A tyrosine on one helix of the Bacillus YqzH-like protein lay at the heart of this site, touched by both chains of the starting antibody Fv. Every structure and binding outcome below was computed, and none was measured in an assay.

Target sequence: MEKPLIAKMIRNSLYQYQHTIDSIPLTKADYDYLSERILHLYHNGKGELHEIVEDVVYEYLTQNEE

Starting design: VH: QVQLVQSGAEVKKPGSSVKVSCKASGGTSNLRAISWVRQAPGQGLEWMGWINIRVGITNYAQKFQGRVIITADESSNTAYMELNSLKSEDTAVYYCAKIRYSRDSEDSPDSYTYLSIWGQGTMVTVSS VL: DIVLTQTPLSLPVSLGDQASISCRSSQSLLPEPERNRFHWYLQKPGQSPKLLIYKVSDRASGVPDRFSGSGSGTDFTLKISRVEAEDLGVYFCSQDDHLIRTTFGAGTKLELK

Modelled complex:
Amino acid sequence: MEKPLIAKMIRNSLYQYQHTIDSIPLTKADYDYLSERILHLYHNGKGELHEIVEDVVYEYLTQNEE
Amino acid sequence: QVQLVQSGAEVKKPGSSVKVSCKASGGTSNLRAISWVRQAPGQGLEWMGWINIRVGITNYAQKFQGRVIITADESSNTAYMELNSLKSEDTAVYYCAKIRYSRDSEDSPDSYTYLSIWGQGTMVTVSS
Amino acid sequence: DIVLTQTPLSLPVSLGDQASISCRSSQSLLPEPERNRFHWYLQKPGQSPKLLIYKVSDRASGVPDRFSGSGSGTDFTLKISRVEAEDLGVYFCSQDDHLIRTTFGAGTKLELK
Repeated sequence: MEKPLIAKMIRNSLYQYQHTIDSIPLTKADYDYLSERILHLYHNGKGELHEIVEDVVYEYLTQNEE
Repeated sequence: QVQLVQSGAEVKKPGSSVKVSCKASGGTSNLRAISWVRQAPGQGLEWMGWINIRVGITNYAQKFQGRVIITADESSNTAYMELNSLKSEDTAVYYCAKIRYSRDSEDSPDSYTYLSIWGQGTMVTVSS
Repeated sequence: DIVLTQTPLSLPVSLGDQASISCRSSQSLLPEPERNRFHWYLQKPGQSPKLLIYKVSDRASGVPDRFSGSGSGTDFTLKISRVEAEDLGVYFCSQDDHLIRTTFGAGTKLELK
């Protein structure tokens, strides 16, 4: 599983939140972090890849408390 | 203890716009993610959309797409909801609610949000 | 979009009764309860809604253990083992699809006979 493919999946998931690729506020470091977390969960059998991507993006967008 | 304090009641004419504010006060929590929900008199709850202030992402319910604008000012810890082209059916109490995040464990992709703290509500009446 | 159908819409009770409120989803939510983004809110008369149960069955802070939530798939239930006067109001079920599409049930009014 390659990070460029996962980065494309992350961008596609963010598209549902009414953003374009040019307006997505994530840095390269953000994509690397998200990709590593997605791969970790997928490698450990925590779900289908597309579901994990959706869940990790959701986690990122909502995990700003405290 | 964090509290959400909303702006006061408004009476509007059809075709106009309203902008409701929601300011977080108390506690140490900054306003991060806010959802807007309305309730017409005697009716149920209707989700309008949300904003993440830090990342700048918004999402609106399809029903309100094109009429609602949700914004925030991180420095004043205040979120805003603007509803344009008002109609009589927009008469409702408008609530802001703080989105709280929870995750079961670091090894789980599962996380979820819920509306933990609600503002007192802002009555908006649309009449000729 | 997911439609949540609550039954009954009105539930008259006497104090001390058991009460049961159902919420049915038009589409299957995740089969594991720990993965469901399904919640219950209570709106007491003249008040804002308050979180009651989150993640199907977890009680919010300060919610007494006479409240219990259960369910999976399409069928979810809120139970009150002994209704008290402070429990009267309107109960809403809620689901969240990654904050892309959040929906509420129409509400169930718990009221005295």

HC and LC denote the binder's heavy and light chains, each numbered sequentially rather than by an antibody scheme. At the start, CDR-H3 and the LC loops surrounded that tyrosine, target Tyr58, while CDR-H2 lay against target Tyr17, Pro25 and Leu61. Each trial altered the incumbent, the best design so far, and edits were kept only if they improved on it. Because edits came in pairs, explanations are inferences.

## Trial 1: HC 103 and 109

With HC Arg103Phe and HC Pro109Val introduced, predicted affinity fell. In CDR-H3, Arg103 had formed a salt bridge with target Glu59, despite lying near the like-charged target Arg37, and Pro109 had rested on target Leu41 and Lys46. The variant could not be placed reliably. Losing the charge pair or the proline's rigidity may have been responsible.

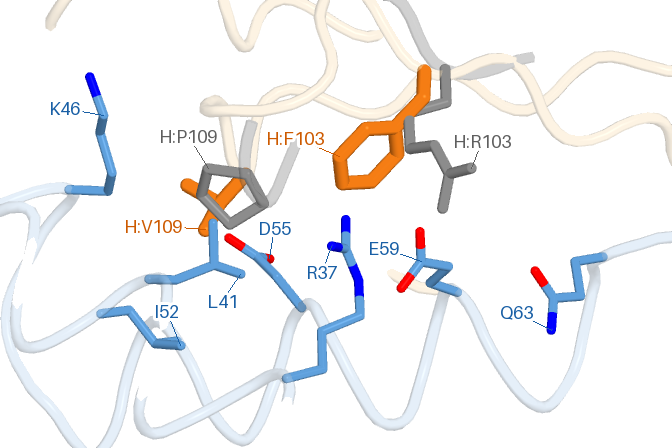
HC Arg103Phe and Pro109Val near target Arg37, Leu41, Lys46 and Glu59, with old side chains gray, new ones orange and target residues blue. In every panel, a dashed line is a polar contact in that particular model; the description keeps to bonds found in a majority of the models.

## Trial 2: HC 58 and LC 98

Taken together, HC Thr58Gln and LC His98Asp appeared to disfavor predicted binding. Thr58, in CDR-H2, had only brushed the target. His98, in CDR-L3, had hydrogen-bonded to target Tyr17 and Asp55 and leaned on target Tyr58. No dependable pose emerged, but an aspartate beside target Asp55 would plausibly be repelled.

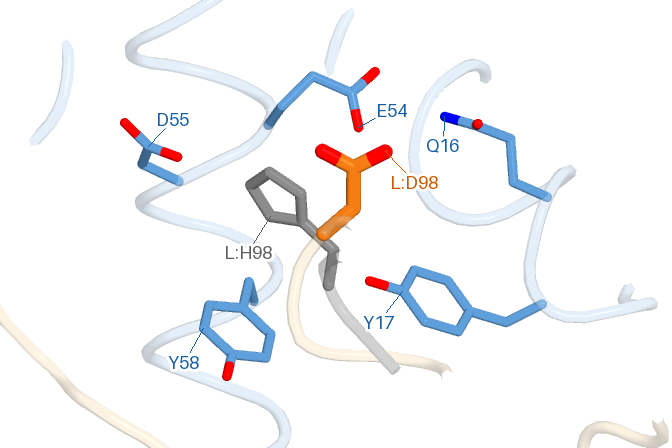
LC His98Asp, laid onto the earlier pose, near target Tyr17, Asp55 and Tyr58.

## Trial 3: HC 100 and 111

Carrying HC Arg100Thr and HC Ser111Gln, the binder was predicted to attach far more firmly. CDR-H3 position 100 stayed marginal to the interface. Ser111 had scarcely reached the target, whereas the longer Gln111 hydrogen-bonded to the backbone of target Asp55 and packed against that residue and target Tyr58.

The pose shifted: HC Arg32 gained contacts with target Thr62 and Gln63, and HC Asp110 escaped its like-charge encounter with target Asp55, although LC Arg37 lost its salt bridge there. Glutamine's reach offered a plausible explanation, but neither edit was tested alone. Both entered the incumbent.

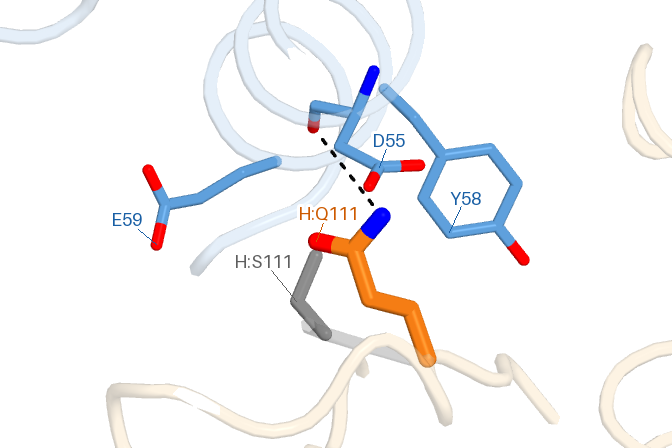
HC Ser111Gln beside target Asp55, Tyr58 and Glu59.

## Trial 4: HC 32 and 111

With HC Arg32Trp and HC Gln111Trp, the modelled association deteriorated sharply. Arg32, in CDR-H1, had lain along target Leu61 to Gln63, bonding to the Gln63 backbone and pairing with target Glu65. The variant had no trustworthy pose. Rigid, bulky rings probably substituted poorly for the flexible polar side chains of Arg32 and Gln111.

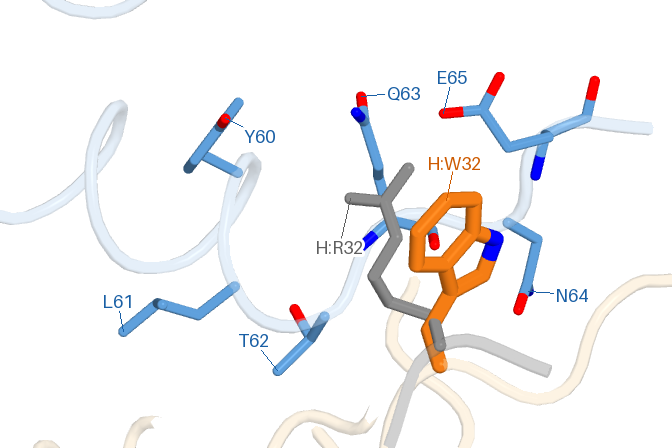
HC Arg32Trp beside target residues Tyr60 to Glu65.

## Trial 5: HC 58 and 59

With HC Thr58Val and HC Asn59His in CDR-H2, computed affinity dropped steeply. Position 58 still only grazed the target. His59 did more than the asparagine had, bonding to the backbone of target Gln16 and packing on target Tyr17. Some polar contacts formed elsewhere, but packing against target Leu14, Leu61 and Thr62 was lost, which may have outweighed the gains.

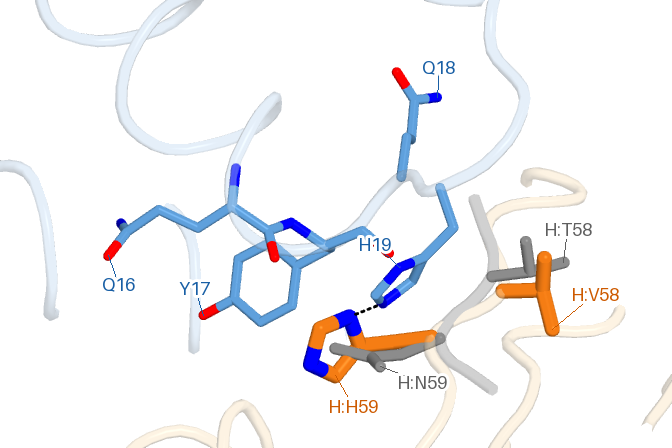
HC Thr58Val and Asn59His beside target Gln16, Tyr17, Gln18 and His19.

## Trial 6: HC 32 and 112

As a pair, HC Arg32Phe and HC Tyr112Pro appeared strongly to disfavor predicted binding. Phe32 touched target Asn64 but could supply neither arginine's side-chain hydrogen bonding nor its salt bridge. Position 112 remained at the fringe of target Tyr58, yet neighboring HC Gln111 lost its bond to target Asp55 and its packing on target Tyr58. Proline may have distorted CDR-H3.

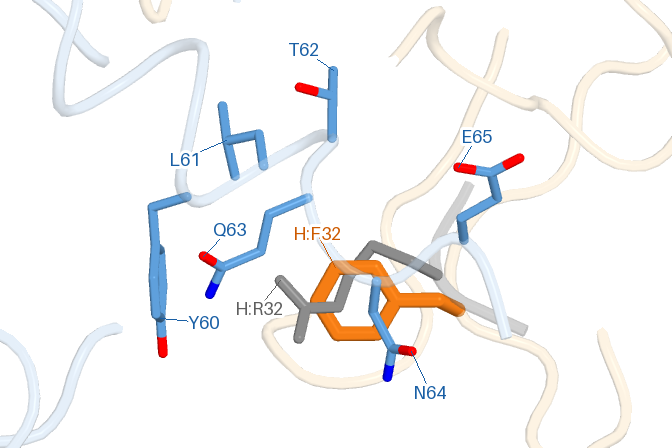
HC Arg32Phe beside target Gln63, Asn64 and Glu65.

## Trial 7: HC 106 and LC 30

Carrying HC Glu106Pro and LC Leu30Val, the binder was expected to attach less firmly. In CDR-H3, Pro106 made a backbone hydrogen bond to target Arg37, which the glutamate had hardly touched, and HC Asp107 gained a salt bridge there. CDR-L1 position 30 had no stable contact either way. Lost packing of HC Ile57 on target Leu14, and of LC Leu99 on target Gln16 and Tyr17, may have cost more.

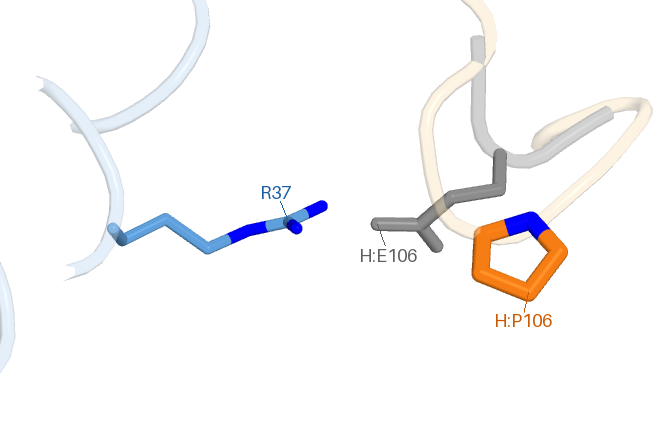
HC Glu106Pro beside target Arg37.

## Trial 8: HC 54 and 99

With HC Arg54Tyr and HC Ile99Asp, the predicted association became much weaker. Arg54, in CDR-H2, had paired with target Asp30 and hydrogen-bonded to target Tyr60, while Ile99 had only skimmed the target. No reliable pose was found. Tyrosine could not replace the salt bridge, and a charge at the base of CDR-H3 may have unsettled that loop.

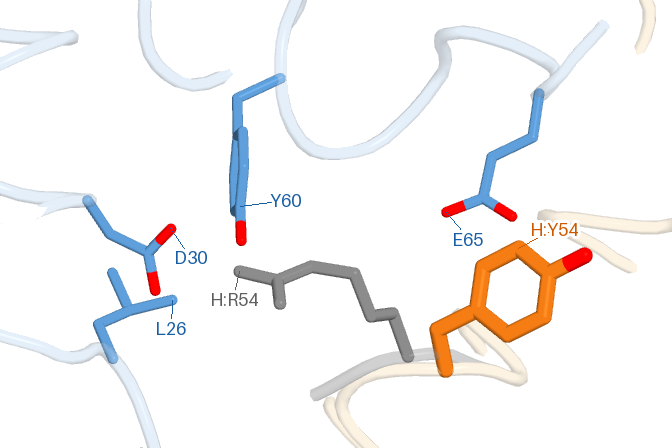
HC Arg54Tyr near target Leu26, Asp30, Tyr60 and Glu65.

## Trial 9: HC 58 and 101

With HC Thr58Ser and HC Tyr101Leu introduced, modelled affinity declined. Tyr101, in CDR-H3, had spread across target Tyr58, Glu59, Thr62 and Gln63. In a shifted pose, Leu101 met target His50 and Glu54 instead, while Ser58 stayed peripheral. Leucine perhaps lacked the broad, flat face that had suited the original patch.

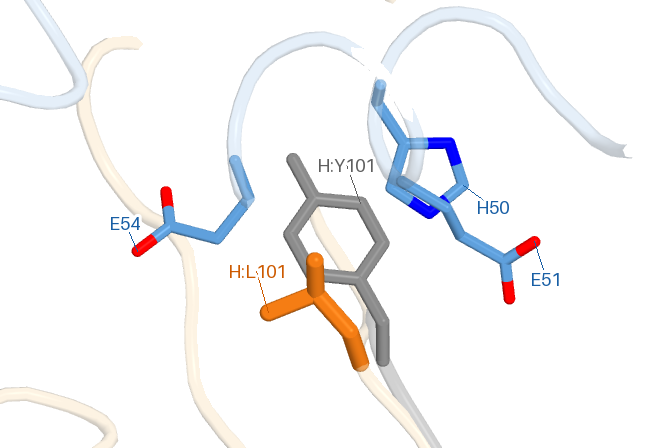
HC Tyr101Leu near target His50, Glu51 and Glu54, with the old binder laid onto the new pose.

## Trial 10: HC 58 and 101

Together, HC Thr58Ser and HC Tyr101Trp appeared to disfavor predicted binding greatly. The binder took a different pose, with Ser58 just reaching target Gln63 and Trp101 making no lasting contact. Since the serine was shared with the previous trial, tryptophan accounted for the larger setback. Aromatic character alone was apparently insufficient.

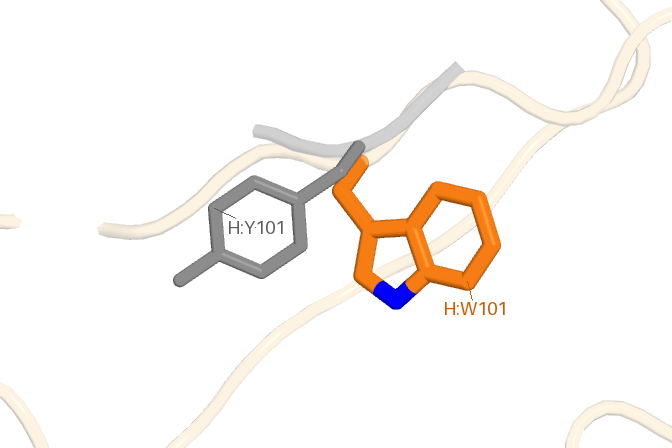
HC Tyr101Trp, with the old binder laid onto the new pose and no target residue near enough to draw.

## Trial 11: HC 101 and 112

Carrying HC Tyr101Glu and HC Tyr112Trp, the binder was predicted to attach far less firmly. Its placement was uncertain. In the old pose, Glu101 would have traded ring packing for a negative charge near target Glu59, and Trp112 would have added bulk at the edge of target Tyr58.

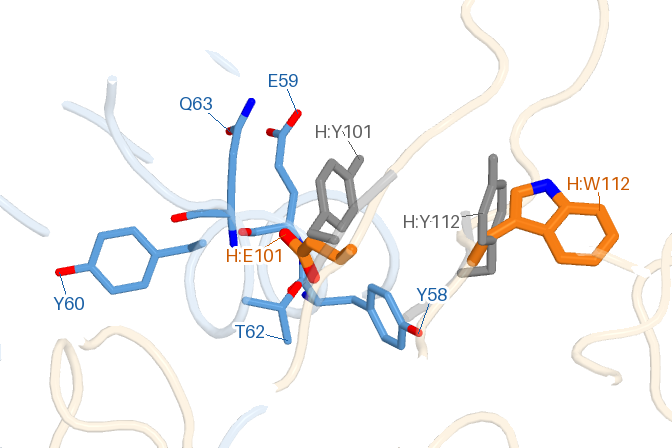
HC Tyr101Glu and Tyr112Trp, laid onto the earlier pose, near target Tyr58, Glu59, Thr62 and Gln63.

## Trial 12: HC 55 and 102

With HC Val55Leu and HC Ser102Gly, the computed association improved. Leu55, in CDR-H2, packed on target Pro25 and Leu26 as valine had, perhaps filling that nonpolar patch better. Position 102 had no persistent contact before or after, though glycine may have let CDR-H3 relax. Elsewhere, HC Thr58 gained a hydrogen bond to target Gln18, and HC Asp107 a salt bridge with target Arg37. Both edits joined the incumbent.

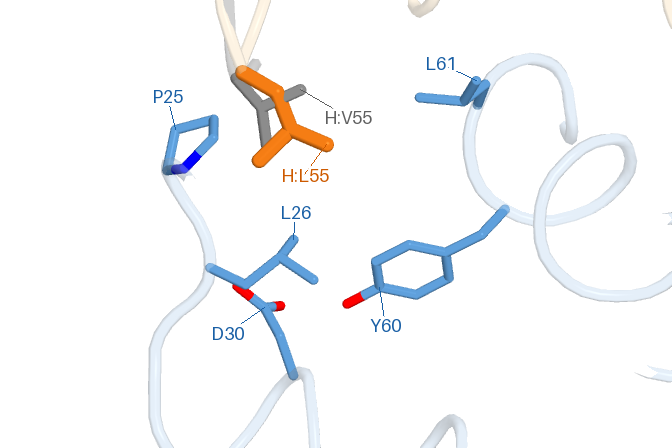
HC Val55Leu near target Pro25, Leu26 and Tyr60.

## Trial 13: HC 106 and 109

With HC Glu106Pro and HC Pro109Leu introduced, predicted affinity fell. Position 106 lost the backbone hydrogen bond it now had with target Arg37. Leu109 packed on target Asp55, which proline had only brushed, but a greasy side chain offers a carboxylate little. Relocating a proline may also have reshaped CDR-H3.

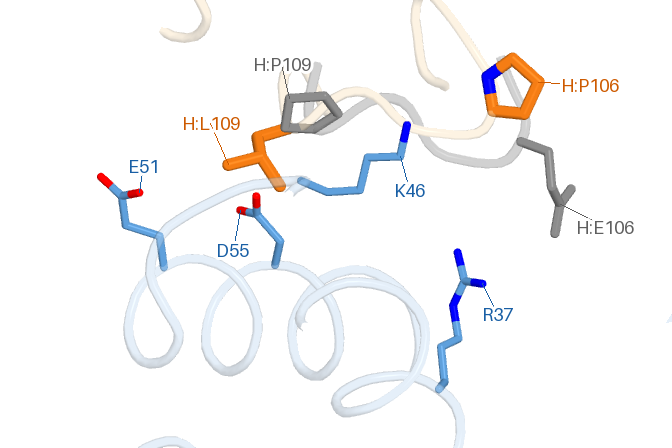
HC Glu106Pro and Pro109Leu near target Arg37, Lys46 and Asp55.

## Trial 14: HC 55 and 58

Taken together, HC Leu55Val and HC Thr58Ile appeared heavily to disfavor modelled binding. The pose shifted, Val55 left target Pro25 and Leu26, and Ile58 lost threonine's bonds to target Gln18. HC Arg32 and Arg54 also let go of target Gln63 and Asp30, respectively. Valine had fitted the earlier pose, so suspicion fell more on isoleucine, which lacks a hydroxyl.

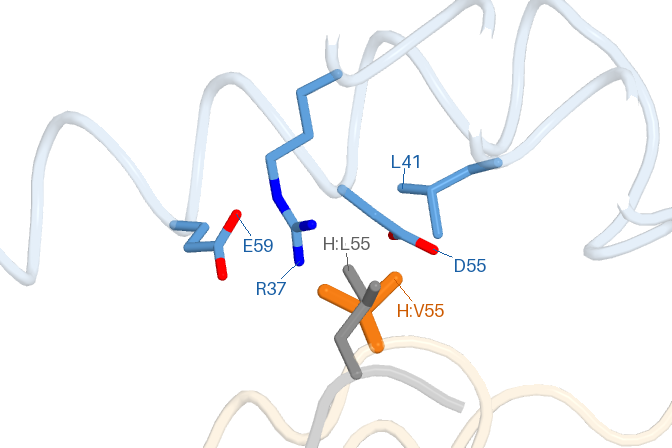
HC Leu55Val near target Arg37, Leu41, Asp55 and Glu59, with the old binder laid onto the new pose.

## Trial 15: HC 106 and LC 32

Carrying HC Glu106Pro and LC Glu32Pro, the binder was expected to attach about as firmly as before, and the incumbent stayed. Pro106 lost the bond to target Arg37, while CDR-L1 position 32 remained off the interface. That bond therefore seemed dispensable, hinting that HC Pro109Leu had been the costlier edit in trial 13.

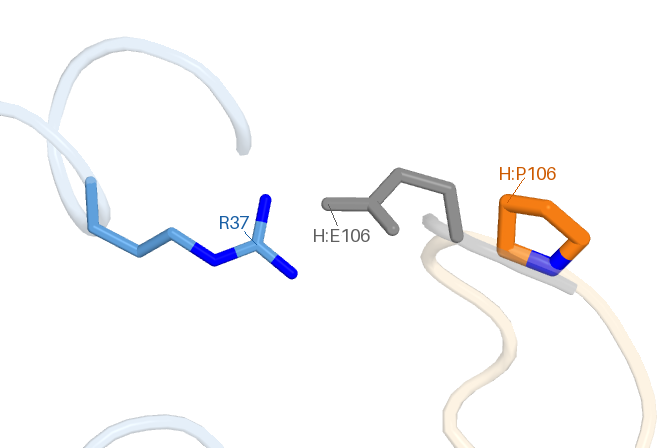
HC Glu106Pro and target Arg37.

## Trial 16: HC 58 and 59

With HC Thr58Ile and HC Asn59Asp, the predicted association worsened greatly. Ile58 again lost the bonds to target Gln18. Asp59 packed on target Tyr17 but no longer bonded to its backbone, plausibly because aspartate lacks asparagine's donor group. HC Leu55 also slipped off target Pro25, and HC Asp107 off target Arg37 and Leu41.

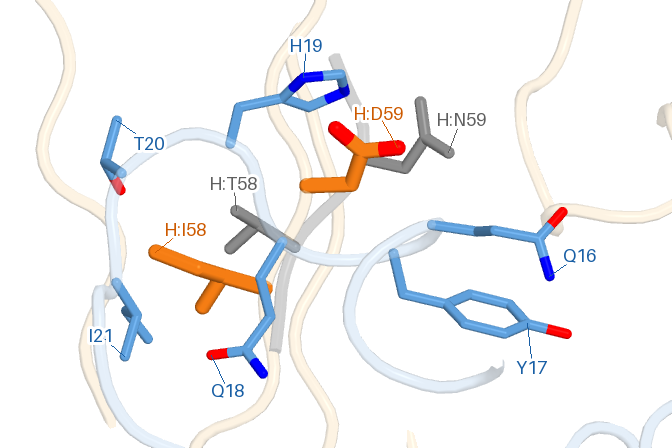
HC Thr58Ile and Asn59Asp beside target Tyr17, Gln18 and His19.

## What the predictions favored

The best design came from trial 12 and carried HC Val55Leu, Arg100Thr, Ser102Gly and Ser111Gln. It was predicted to bind far better than the start, with moderate confidence in its interface.

Final design: VH: QVQLVQSGAEVKKPGSSVKVSCKASGGTSNLRAISWVRQAPGQGLEWMGWINIRLGITNYAQKFQGRVIITADESSNTAYMELNSLKSEDTAVYYCAKITYGRDSEDSPDQYTYLSIWGQGTMVTVSS VL: DIVLTQTPLSLPVSLGDQASISCRSSQSLLPEPERNRFHWYLQKPGQSPKLLIYKVSDRASGVPDRFSGSGSGTDFTLKISRVEAEDLGVYFCSQDDHLIRTTFGAGTKLELK

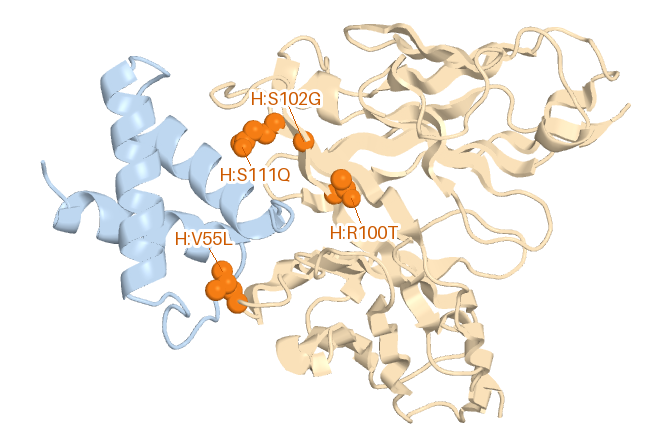
The final complex, with the target pale blue, the binder pale orange and side chains that differ from the start as orange spheres.

The predictions favored enclosing target Tyr58 with a tyrosine ring at HC 101, a long neutral polar side chain at HC 111, hydrogen bonds from HC Thr113 and LC Arg37, and packing from LC Ile100. Nonpolar HC Trp50, Leu55 and Ile57 suited the surface formed by target Leu14, Tyr17, Pro25, Leu26 and Leu61. Beside them, polar HC Thr58 and Asn59 matched target Gln18 and the Tyr17 backbone.

Complementary charges completed the interface: arginines at HC 32, 54 and 103 faced target Glu65, Asp30 and Glu59, and HC Asp107 faced target Arg37. With the caution that edits were paired, the predictions argued against swapping those arginines or HC Gln111 for aromatic rings, replacing HC Tyr101, Thr58 or Pro109, and adding acids near target Asp55 or Glu59.